Designing a minibinder against a Phytophthora leucine-rich repeat protein

The target is a leucine-rich repeat-containing N-terminal plant-type domain-containing protein from Phytophthora, or possibly one domain of it. The site takes in its N-terminal strand and the neighboring strands and loops. All structures and binding outcomes here come from computation, not from measurement.

Target sequence: MMVIKHCPLVDIPDTFNEFHQLISVKVYNSTIVEWRESAAITNTNHPAFLSLMLVRTNMTNGELPAGFQSSDPPLNLYDYEFCITNLREVPDDLDVKWLTGSYVIIEYSQLQTVPQALLRIMPPYFSLIGNPISELPPEIFEIEGLTDLGIGDTNIRELPHNVTQLSLTLTSIYVEGTSISYFWSWTDEILGRESVRNVPRAIYAGNTVYCGDLEKILTKSANSFGAVPNPDYSSRLMDPVEAGLEGNIWSFVDCNPAVSGISGPLYPLAAEDHQSGIRS

Starting 91-residue binder: DDDKLKLALAAAPNAPLIIIDGDDGDDDDDLNVRVINLDDDDDDDDFEDRFEKLFELFFDFFRPGYDDEERYEDTRERFLSVYKKVYGDDD

Here is the predicted structure of the unmutated complex.
């Protein structure tokens, strides 16, 4: 295992290829100037490698280094976790480099759109929380094997209407800190999966217009949501009193605002900052 | 720059944890390289005991604050799979 922290000029030499038992790399509070293909994370040199983490880390031009996109990926590499990076794009062919079913957590970075290559990876844990994304393709909800989708602290105002092949495994959606004010009827199919999978909630929506309106409705301070009525809305989430969910809606939806005003990211940043920033 | 990495490789190429830290307090221009080894000098070389020590080291340094039981068990299972491939008899 290798930790690189507080290094403003990271240039990985070919000597890296000699670490044949390397299981993981974490880079914290650093700048990767160069990680070239000749020193890439590969199955040939790093057959035991299973997890790559970048935290508070910049990369040249906000692009994925060649070292992280070898055409010979470690066969056990399943976990990519980026938090607070300048990553602004990924290669269109990343899905032939990163293994199918890999966990993809790219949070508080600079992605302006959902990269199509990430959908083709089919991540079961997929987070784009904190990226400047304003629209979601419907296909993000149709990923085979998807269980958890994080899209909080983005610029989205609605989920896509035209989700026709909803993932059978999708259990939890994280939309905290967005301007979402309504949910489409297809979201009703997710409700109850959290109980089967034994996880806390189906929808995490703290600091949204939806949760503000829901609280007022349930405390009798308002009669309806502020969103313009639409027959294609979720009957359960948009009319919980009529659906008989007045006492039960909180078992499906978490409207709890974060104590610090931070959405619930899938990467445990506070614990990481304590571990990597204090104990150096 | 690669001289510090070469030095770490020469000293402990199979070390369970290597820390390269650019902030050494007096911070002239030198990297601090720390090599953390498993302490197993009096313990047997039991395959399972070495797995538990290595997994605890990984989880403590790489997964701080993980409290999701499902992700913990998945991580442990995947780590065990890798450990068996590298150190096991399982061909």
């Amino acid at each position: 295992m290798m930790v690189i922290k507080h290094c403003p000029l990271v240039d990985i030499p070919d000597t890296f290829n000699e670490f044949h038992q390397l299981i993981s790399v974490k880079v914290y509070n650093s700048t990767i100037v160069e990680w070239r293909e000749s020193a890439a994370i590969t199955n040939t040199n790093h057959p035991a490698f299973l997890s790559l983490m970048l935290v508070r880390t910049n990369m040249t031009n906000g692009e994925l280094p060649a070292g992280f996109q070898s055409s010979d990926p470690p066969l056990n590499l399943y976990d990519y976790e980026f938090c607070i990076t300048n990553l602004r794009e990924v290669p269109d062919d990343l899905d032939v480099k990163w293994l199918t079913g890999s966990y993809v957590i790219i949070e508080y970075s600079q992605l302006q759109t959902v990269p199509q290559a990430l959908l083709r990876i089919m991540p079961p844990y997929f987070s784009l929380i904190g990226n400047p994304i304003s629209e979601l393709p419907p296909e993000i909800f149709e990923i085979e094997g998807l269980t958890d989708l994080g899209i909080g602290d983005t610029n989205i105002r609605e989920l896509p209407h035209n989700v026709t092949q909803l993932s059978l495994t999708l259990t939890s959606i994280y939309v905290e800190g967005t301007s979402i004010s309504y949910f489409w009827s297809w979201t009703d199919e997710i409700l109850g999966r959290e109980s089967v999978r034994n996880v806390p909630r189906a929808i995490y929506a703290g600091n949204t217009v939806y949760c503000g309106d829901l609280e007022k409705i349930l405390t009798k301070s308002a009669n309806s949501f502020g969103a313009v009525p639409n027959p294609d809305y979720s009957s359960r989430l948009m009319d919980p009193v009529e659906a008989g969910l007045e006492g039960n809606i909180w078992s499906f939806v978490d409207c709890n605002p974060a104590v610090s005003g931070i959405s619930g990211p899938l990467y445990p940043l506070a614990a990481e900052d304590h571990q990597s920033g204090i104990r150096s | 720059d690669d001289d510090k990495l070469k030095l770490a490789l020469a000293a402990a190429p199979n070390a369970p944890l290597i820390i390269i830290d650019g902030d050494d307090g007096d911070d002239d221009d030198d990297l601090n390289v720390r090599v953390i080894n498993l302490d197993d000098d009096d313990d047997d070389d039991d395959f399972e005991d070495r797995f538990e020590k290595l997994f605890e080291l990984f989880f403590d340094f790489f997964r701080p604050g993980y409290d999701d039981e499902e992700r913990y068990e998945d991580t442990r299972e995947r780590f065990l799979s890798v450990y068996k491939k590298v150190y096991g008899d399982d061909d």

Each variant is compared with the parent sequence, the best design up to that point. Edited positions always belong to the binder.

What do E to Q at position 70 and F to V at position 79 do? E70 forms a salt bridge with the target's R197, and F79 rests on its I23. The pair is predicted to be damaging and is dropped. Q70 only grazes the target's Y125 and R197, while V79 shifts to its L50. Losing either the charge or the ring could be responsible.

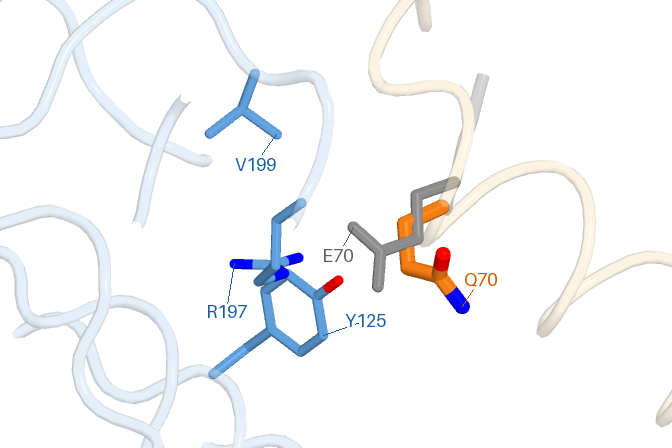
E to Q at position 70 near target Y125, R197 and V199, with the old side chain gray, the new one orange and target residues blue. Here and below, any dashes link polar atoms that lie close in one sampled model; some don't hold up in repeat predictions, and the text doesn't count them.

What about I to D at position 18 with R to K at position 78? I18 hydrogen-bonds through its backbone to the target's M1 and V3 and touches its F19; R78 lies against target Y78. This variant is less likely to bind, by the model, and is set aside. It cannot be placed reliably on the target, so its contacts are unknown. A charge in a hydrophobic strand position is a plausible cause, though the lysine may contribute.

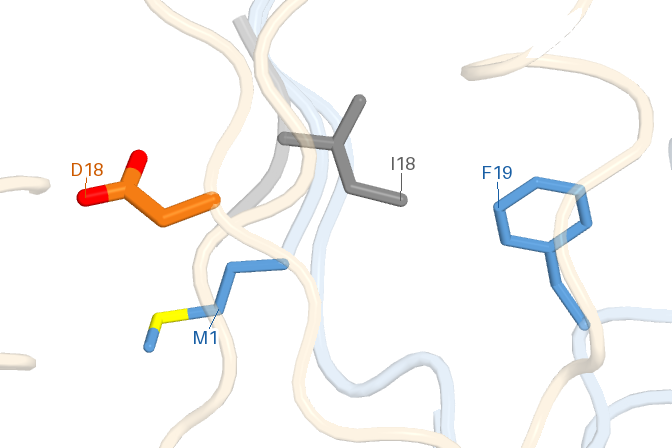
I to D at position 18, laid onto the earlier pose, near target M1 and F19.

How does the binder take N to D at position 14 and R to Y at position 63? N14 touches the target's Q21; R63 lies on its M53 and forms salt bridges with its D79 and E81. The result is a predicted gain, and both edits enter the parent sequence. D14 hardly reaches Q21, while Y63 keeps M53 and hydrogen-bonds to D79. The binder's R71 now pairs with D79 and meets target Y103. Tyrosine may cover the methionine while leaving the acids to R71, though neither edit is tested alone.

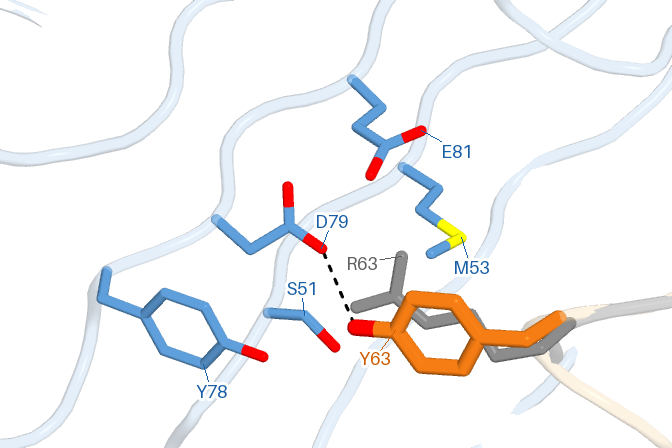
R to Y at position 63 near target M53, D79 and E81.

What follows from D to G at position 2 and D to E at position 23? D2 sits near a like charge, the target's D11, and D23 touches its H6 and R279. Predicted binding is about the same, so the parent sequence stays. G2 makes no lasting contact and E23 retains H6. Any relief of repulsion seems small or offset.

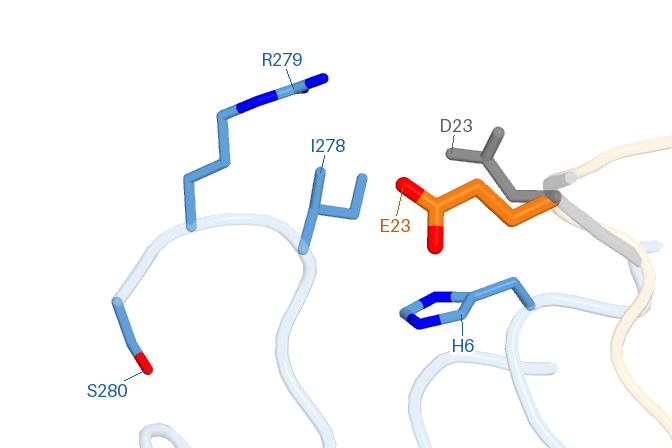
D to E at position 23 near target H6 and R279.

Now consider L to F at position 9 and V to L at position 86: what happens? L9, in the first helix, touches the target's M2, P13 and F19, and V86, in the third, touches its Q21. These edits are predicted to be advantageous and are kept. F9 adds target I12 and F16, and L86 adds I23 and A48. Both larger side chains probably bury more hydrophobic surface, so the credit cannot be divided.

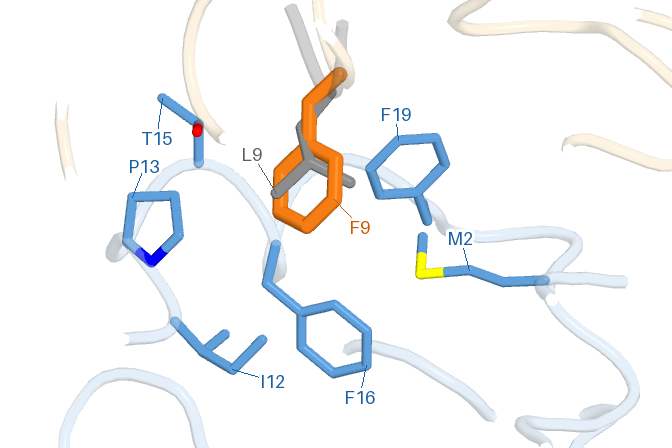
L to F at position 9 among target M2, I12, P13, F16 and F19.

Do D to S at position 2 and G to Q at position 22 matter? D2 just brushes the target's D11, and G22 makes a backbone hydrogen bond with its K5. They are predicted to be tolerated but are not adopted. S2 rests on D11, and Q22 keeps the backbone bond while reaching target C7 and P8. The added contacts bring no evident benefit.

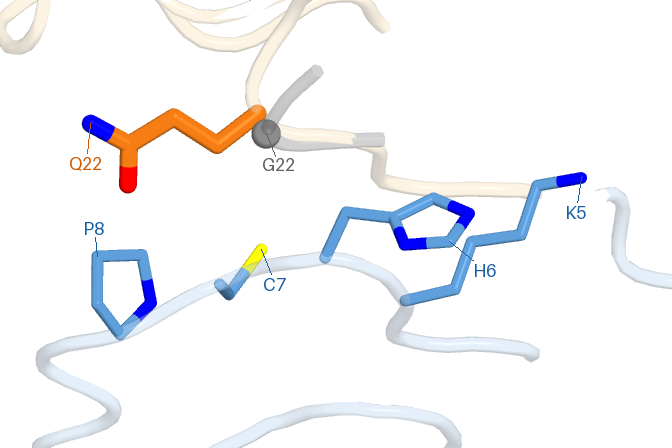
G to Q at position 22 near target K5, C7 and P8.

What if D to S at position 2 comes with K to E at position 6? Besides D2's light touch on target D11, the parent sequence has K6 against target P13. The model sees little change in binding, and neither edit is retained. S2 meets D11, and E6 touches target P13 and T15. With no charged partner there, position 6 may be indifferent to the reversal.

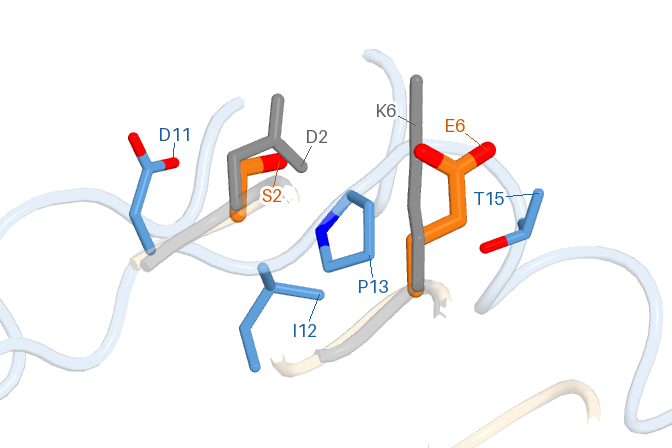
K to E at position 6 and D to S at position 2 near target D11, P13 and T15.

How do F to H at position 61 and Y to D at position 66 fare? F61's backbone hydrogen-bonds to the target's K26, while Y66 hydrogen-bonds to its E81 and lies on its P268. The variant is about as likely to bind, by the model, and the parent sequence stands. H61 keeps the backbone bond, which needs no particular side chain. D66 loses hold, and binder R71 loses its salt bridges and target Y103. The contacts do not explain why this costs so little.

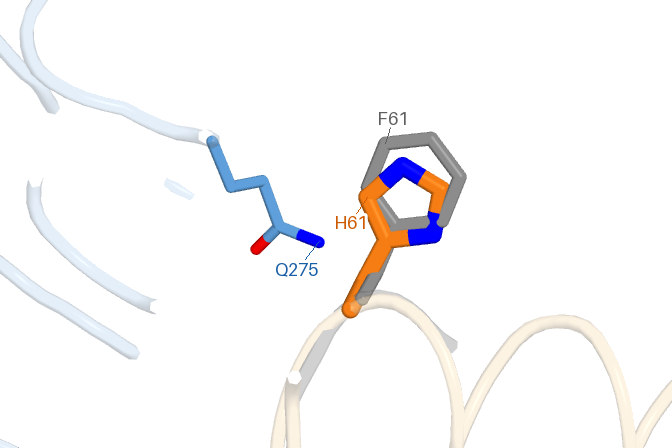
F to H at position 61 near target Q275.

What comes of L to Q at position 57 and V to L at position 82? L57 sits on the target's M1, and V82 on its A48, L50 and N76. A large predicted loss rules the pair out. Q57 leaves M1, while L82 keeps valine's partners, and the backbones of binder D60 and F61 lose their bonds to target Q275 and K26. Removing hydrophobic cover from M1 is a likely cause, though crowding by L82 remains possible.

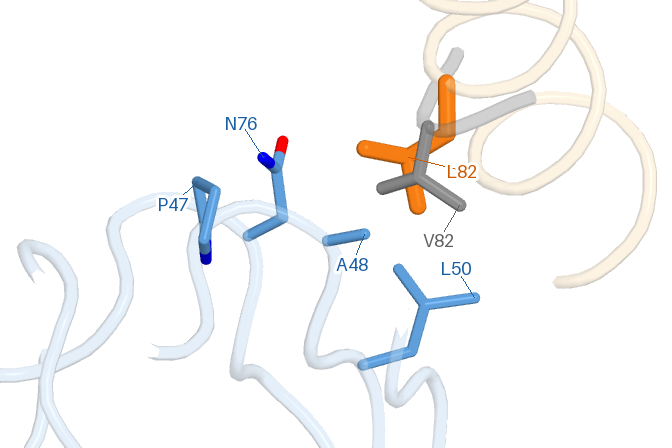
V to L at position 82 near target A48, L50 and N76.

And F to H at position 9 with P to I at position 64? F9 nestles among the target's M2, I12, P13, F16 and F19, and P64 lies on its A271, E272 and Q275. This is predicted to be damaging and is discarded. H9 hydrogen-bonds to target E18 but keeps only F19 of its old partners; I64 retains proline's contacts. The polar ring probably suits the hydrophobic patch poorly, although losing proline could also loosen the loop.

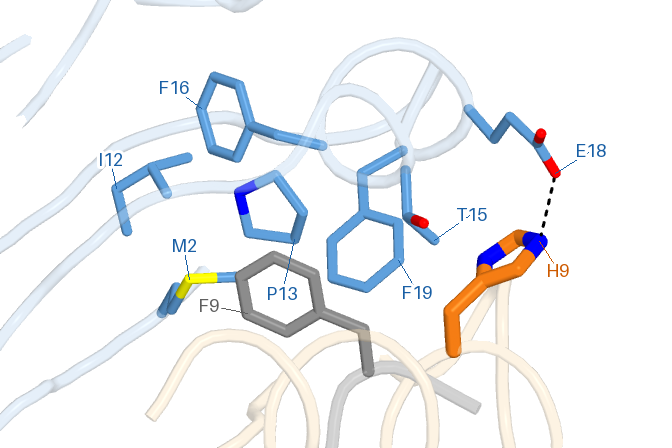
F to H at position 9 near target M2, F16, E18 and F19.

Where do F to Q at position 58 and G to L at position 65 lead? F58 presses on the target's M1 and I23, and G65 skims its P268 and A271. The variant is far less likely to bind, by the model, and is dropped. Q58 scarcely meets its partners, L65 finds none, and binder L57 slips off M1. The hydrophobic cluster around M1 seems to weaken, though replacing glycine may also strain the loop.

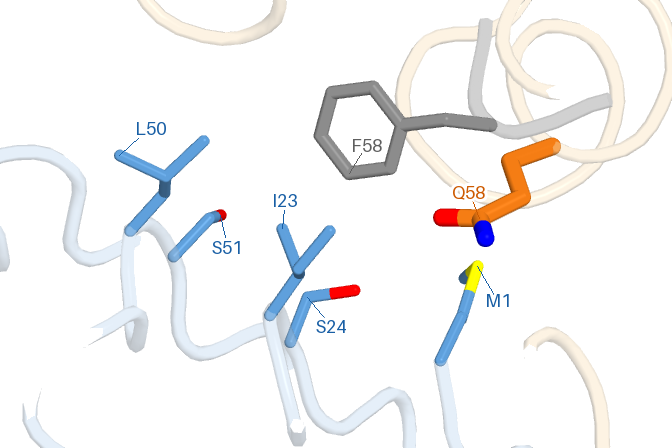
F to Q at position 58 near target M1 and I23.

What is the effect of D to M at position 28 with F to H at position 61? D28 has no stable target contact, and F61 has its backbone bond to target K26. The model finds this variant more likely to bind, and both edits are carried forward. M28 settles on the target's C7, P8 and L9, H61 keeps the bond, and binder T75 hydrogen-bonds to target Y78. Since H61 appeared earlier without a gain, methionine's nonpolar contact is the likelier, though unproven, source.

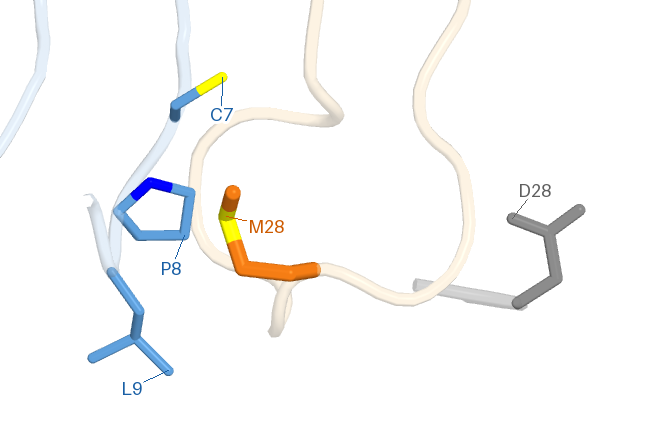
D to M at position 28 near target C7, P8 and L9, with the old binder laid onto the new pose.

What do D to S at position 2 and D to L at position 74 bring? D2 touches the target's D11, and D74 hydrogen-bonds to its Y103. They are predicted to be tolerated, and the parent sequence is unchanged. S2 stays on D11, L74 lies against target Y78 and Y103, and binder T75 loses its bond. Nonpolar contact may roughly repay the lost hydrogen bonds.

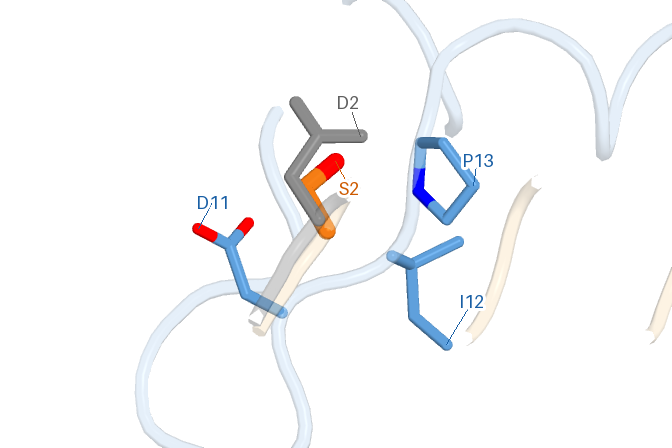
D to S at position 2 near target D11, I12 and P13.

What happens when G to Q at position 22 joins D to E at position 23? G22 has its backbone bond to target K5, and D23 grazes target H6 and R279. The outcome is a predicted loss, and neither is kept. Q22 holds the bond and again occupies target C7 and P8, E23 only brushes R279, and binder M28 loses C7 and L9. Each edit appeared in a neutral variant before M28 arrived, suggesting that Q22 now competes with it.

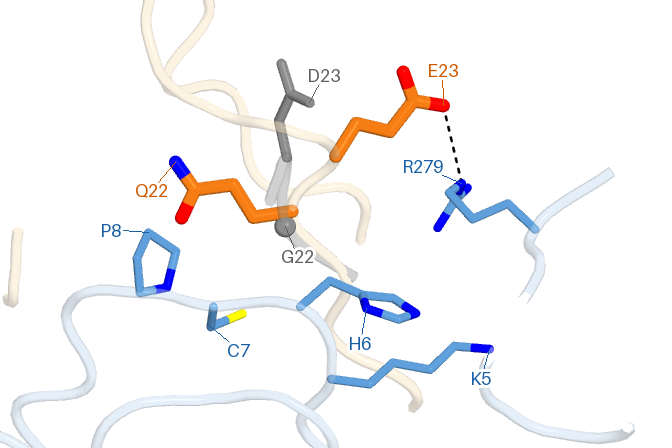
G to Q at position 22 and D to E at position 23 near target C7, P8 and R279.

How about P to L at position 13 and S to K at position 81? P13 skims the target's F19, and S81 has no regular partner. Predicted binding hardly moves, so the parent sequence remains. L13 reaches target E18 and F19, and K81 grazes target N76. Both positions seem peripheral.

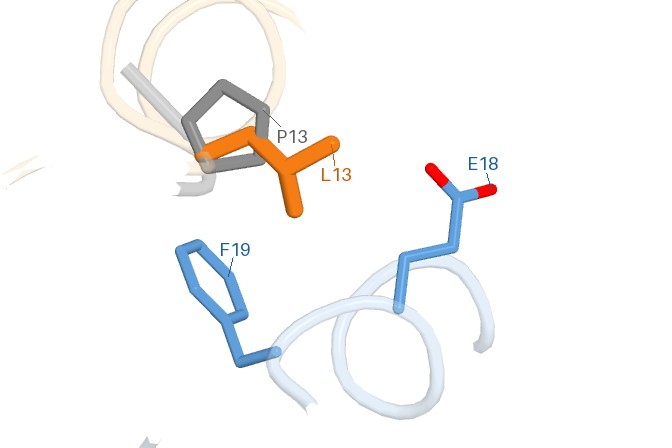
P to L at position 13 near target E18 and F19.

What results from E to Q at position 70 with F to S at position 79? E70 hydrogen-bonds to the target's Y125 and pairs with its R197, while F79 covers its I23 and L50. The combination is predicted to be damaging and is left behind. Q70 loses contact, S79 barely reaches L50, and binder L86 comes off I23. Charge and bulk again disappear together, so either may matter.

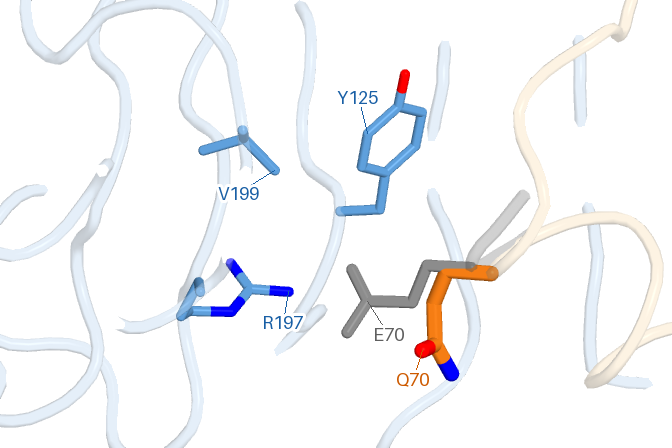
E to Q at position 70 near target Y125, R197 and V199.

The best design carries L to F at position 9, N to D at position 14, D to M at position 28, F to H at position 61, R to Y at position 63 and V to L at position 86. It shows a large predicted gain over the start, with a confidently modelled interface.

Final sequence: DDDKLKLAFAAAPDAPLIIIDGDDGDDMDDLNVRVINLDDDDDDDDFEDRFEKLFELFFDHFYPGYDDEERYEDTRERFLSVYKKLYGDDD

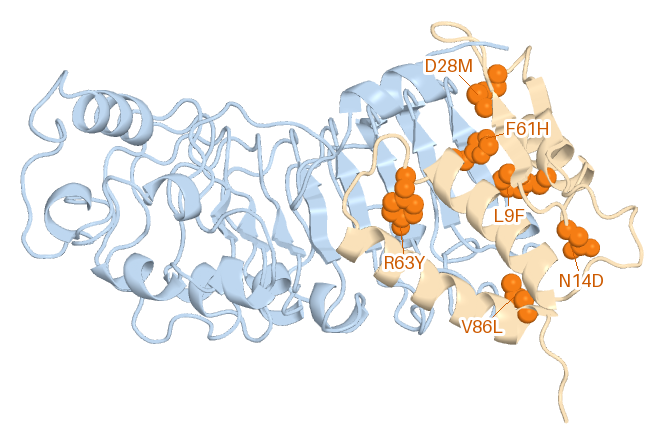
The final complex, target pale blue and binder pale orange, with changed side chains as orange spheres.

What does this target want? The predictions favor a binder whose residues 16 to 22 pair through the backbone with the target's M1, V3 and K5, surrounded by hydrophobic side chains. These include binder L57, F58 and F62 around target M1, F9 in the patch containing target F16 and F19, M28 on the target's C7 to L9 loop, and F79 and L86 near target I23. On the polar side, they favor binder Y63 beside target M53 and D79, and an acid at position 70 facing target R197. Binder positions 2, 6, 13, 61, 66, 74 and 81 appear permissive. Although the edits all come in pairs, the predictions argue against polar replacements at binder positions 9, 18, 57, 58 and 79, and against a side chain at position 22 that crowds M28.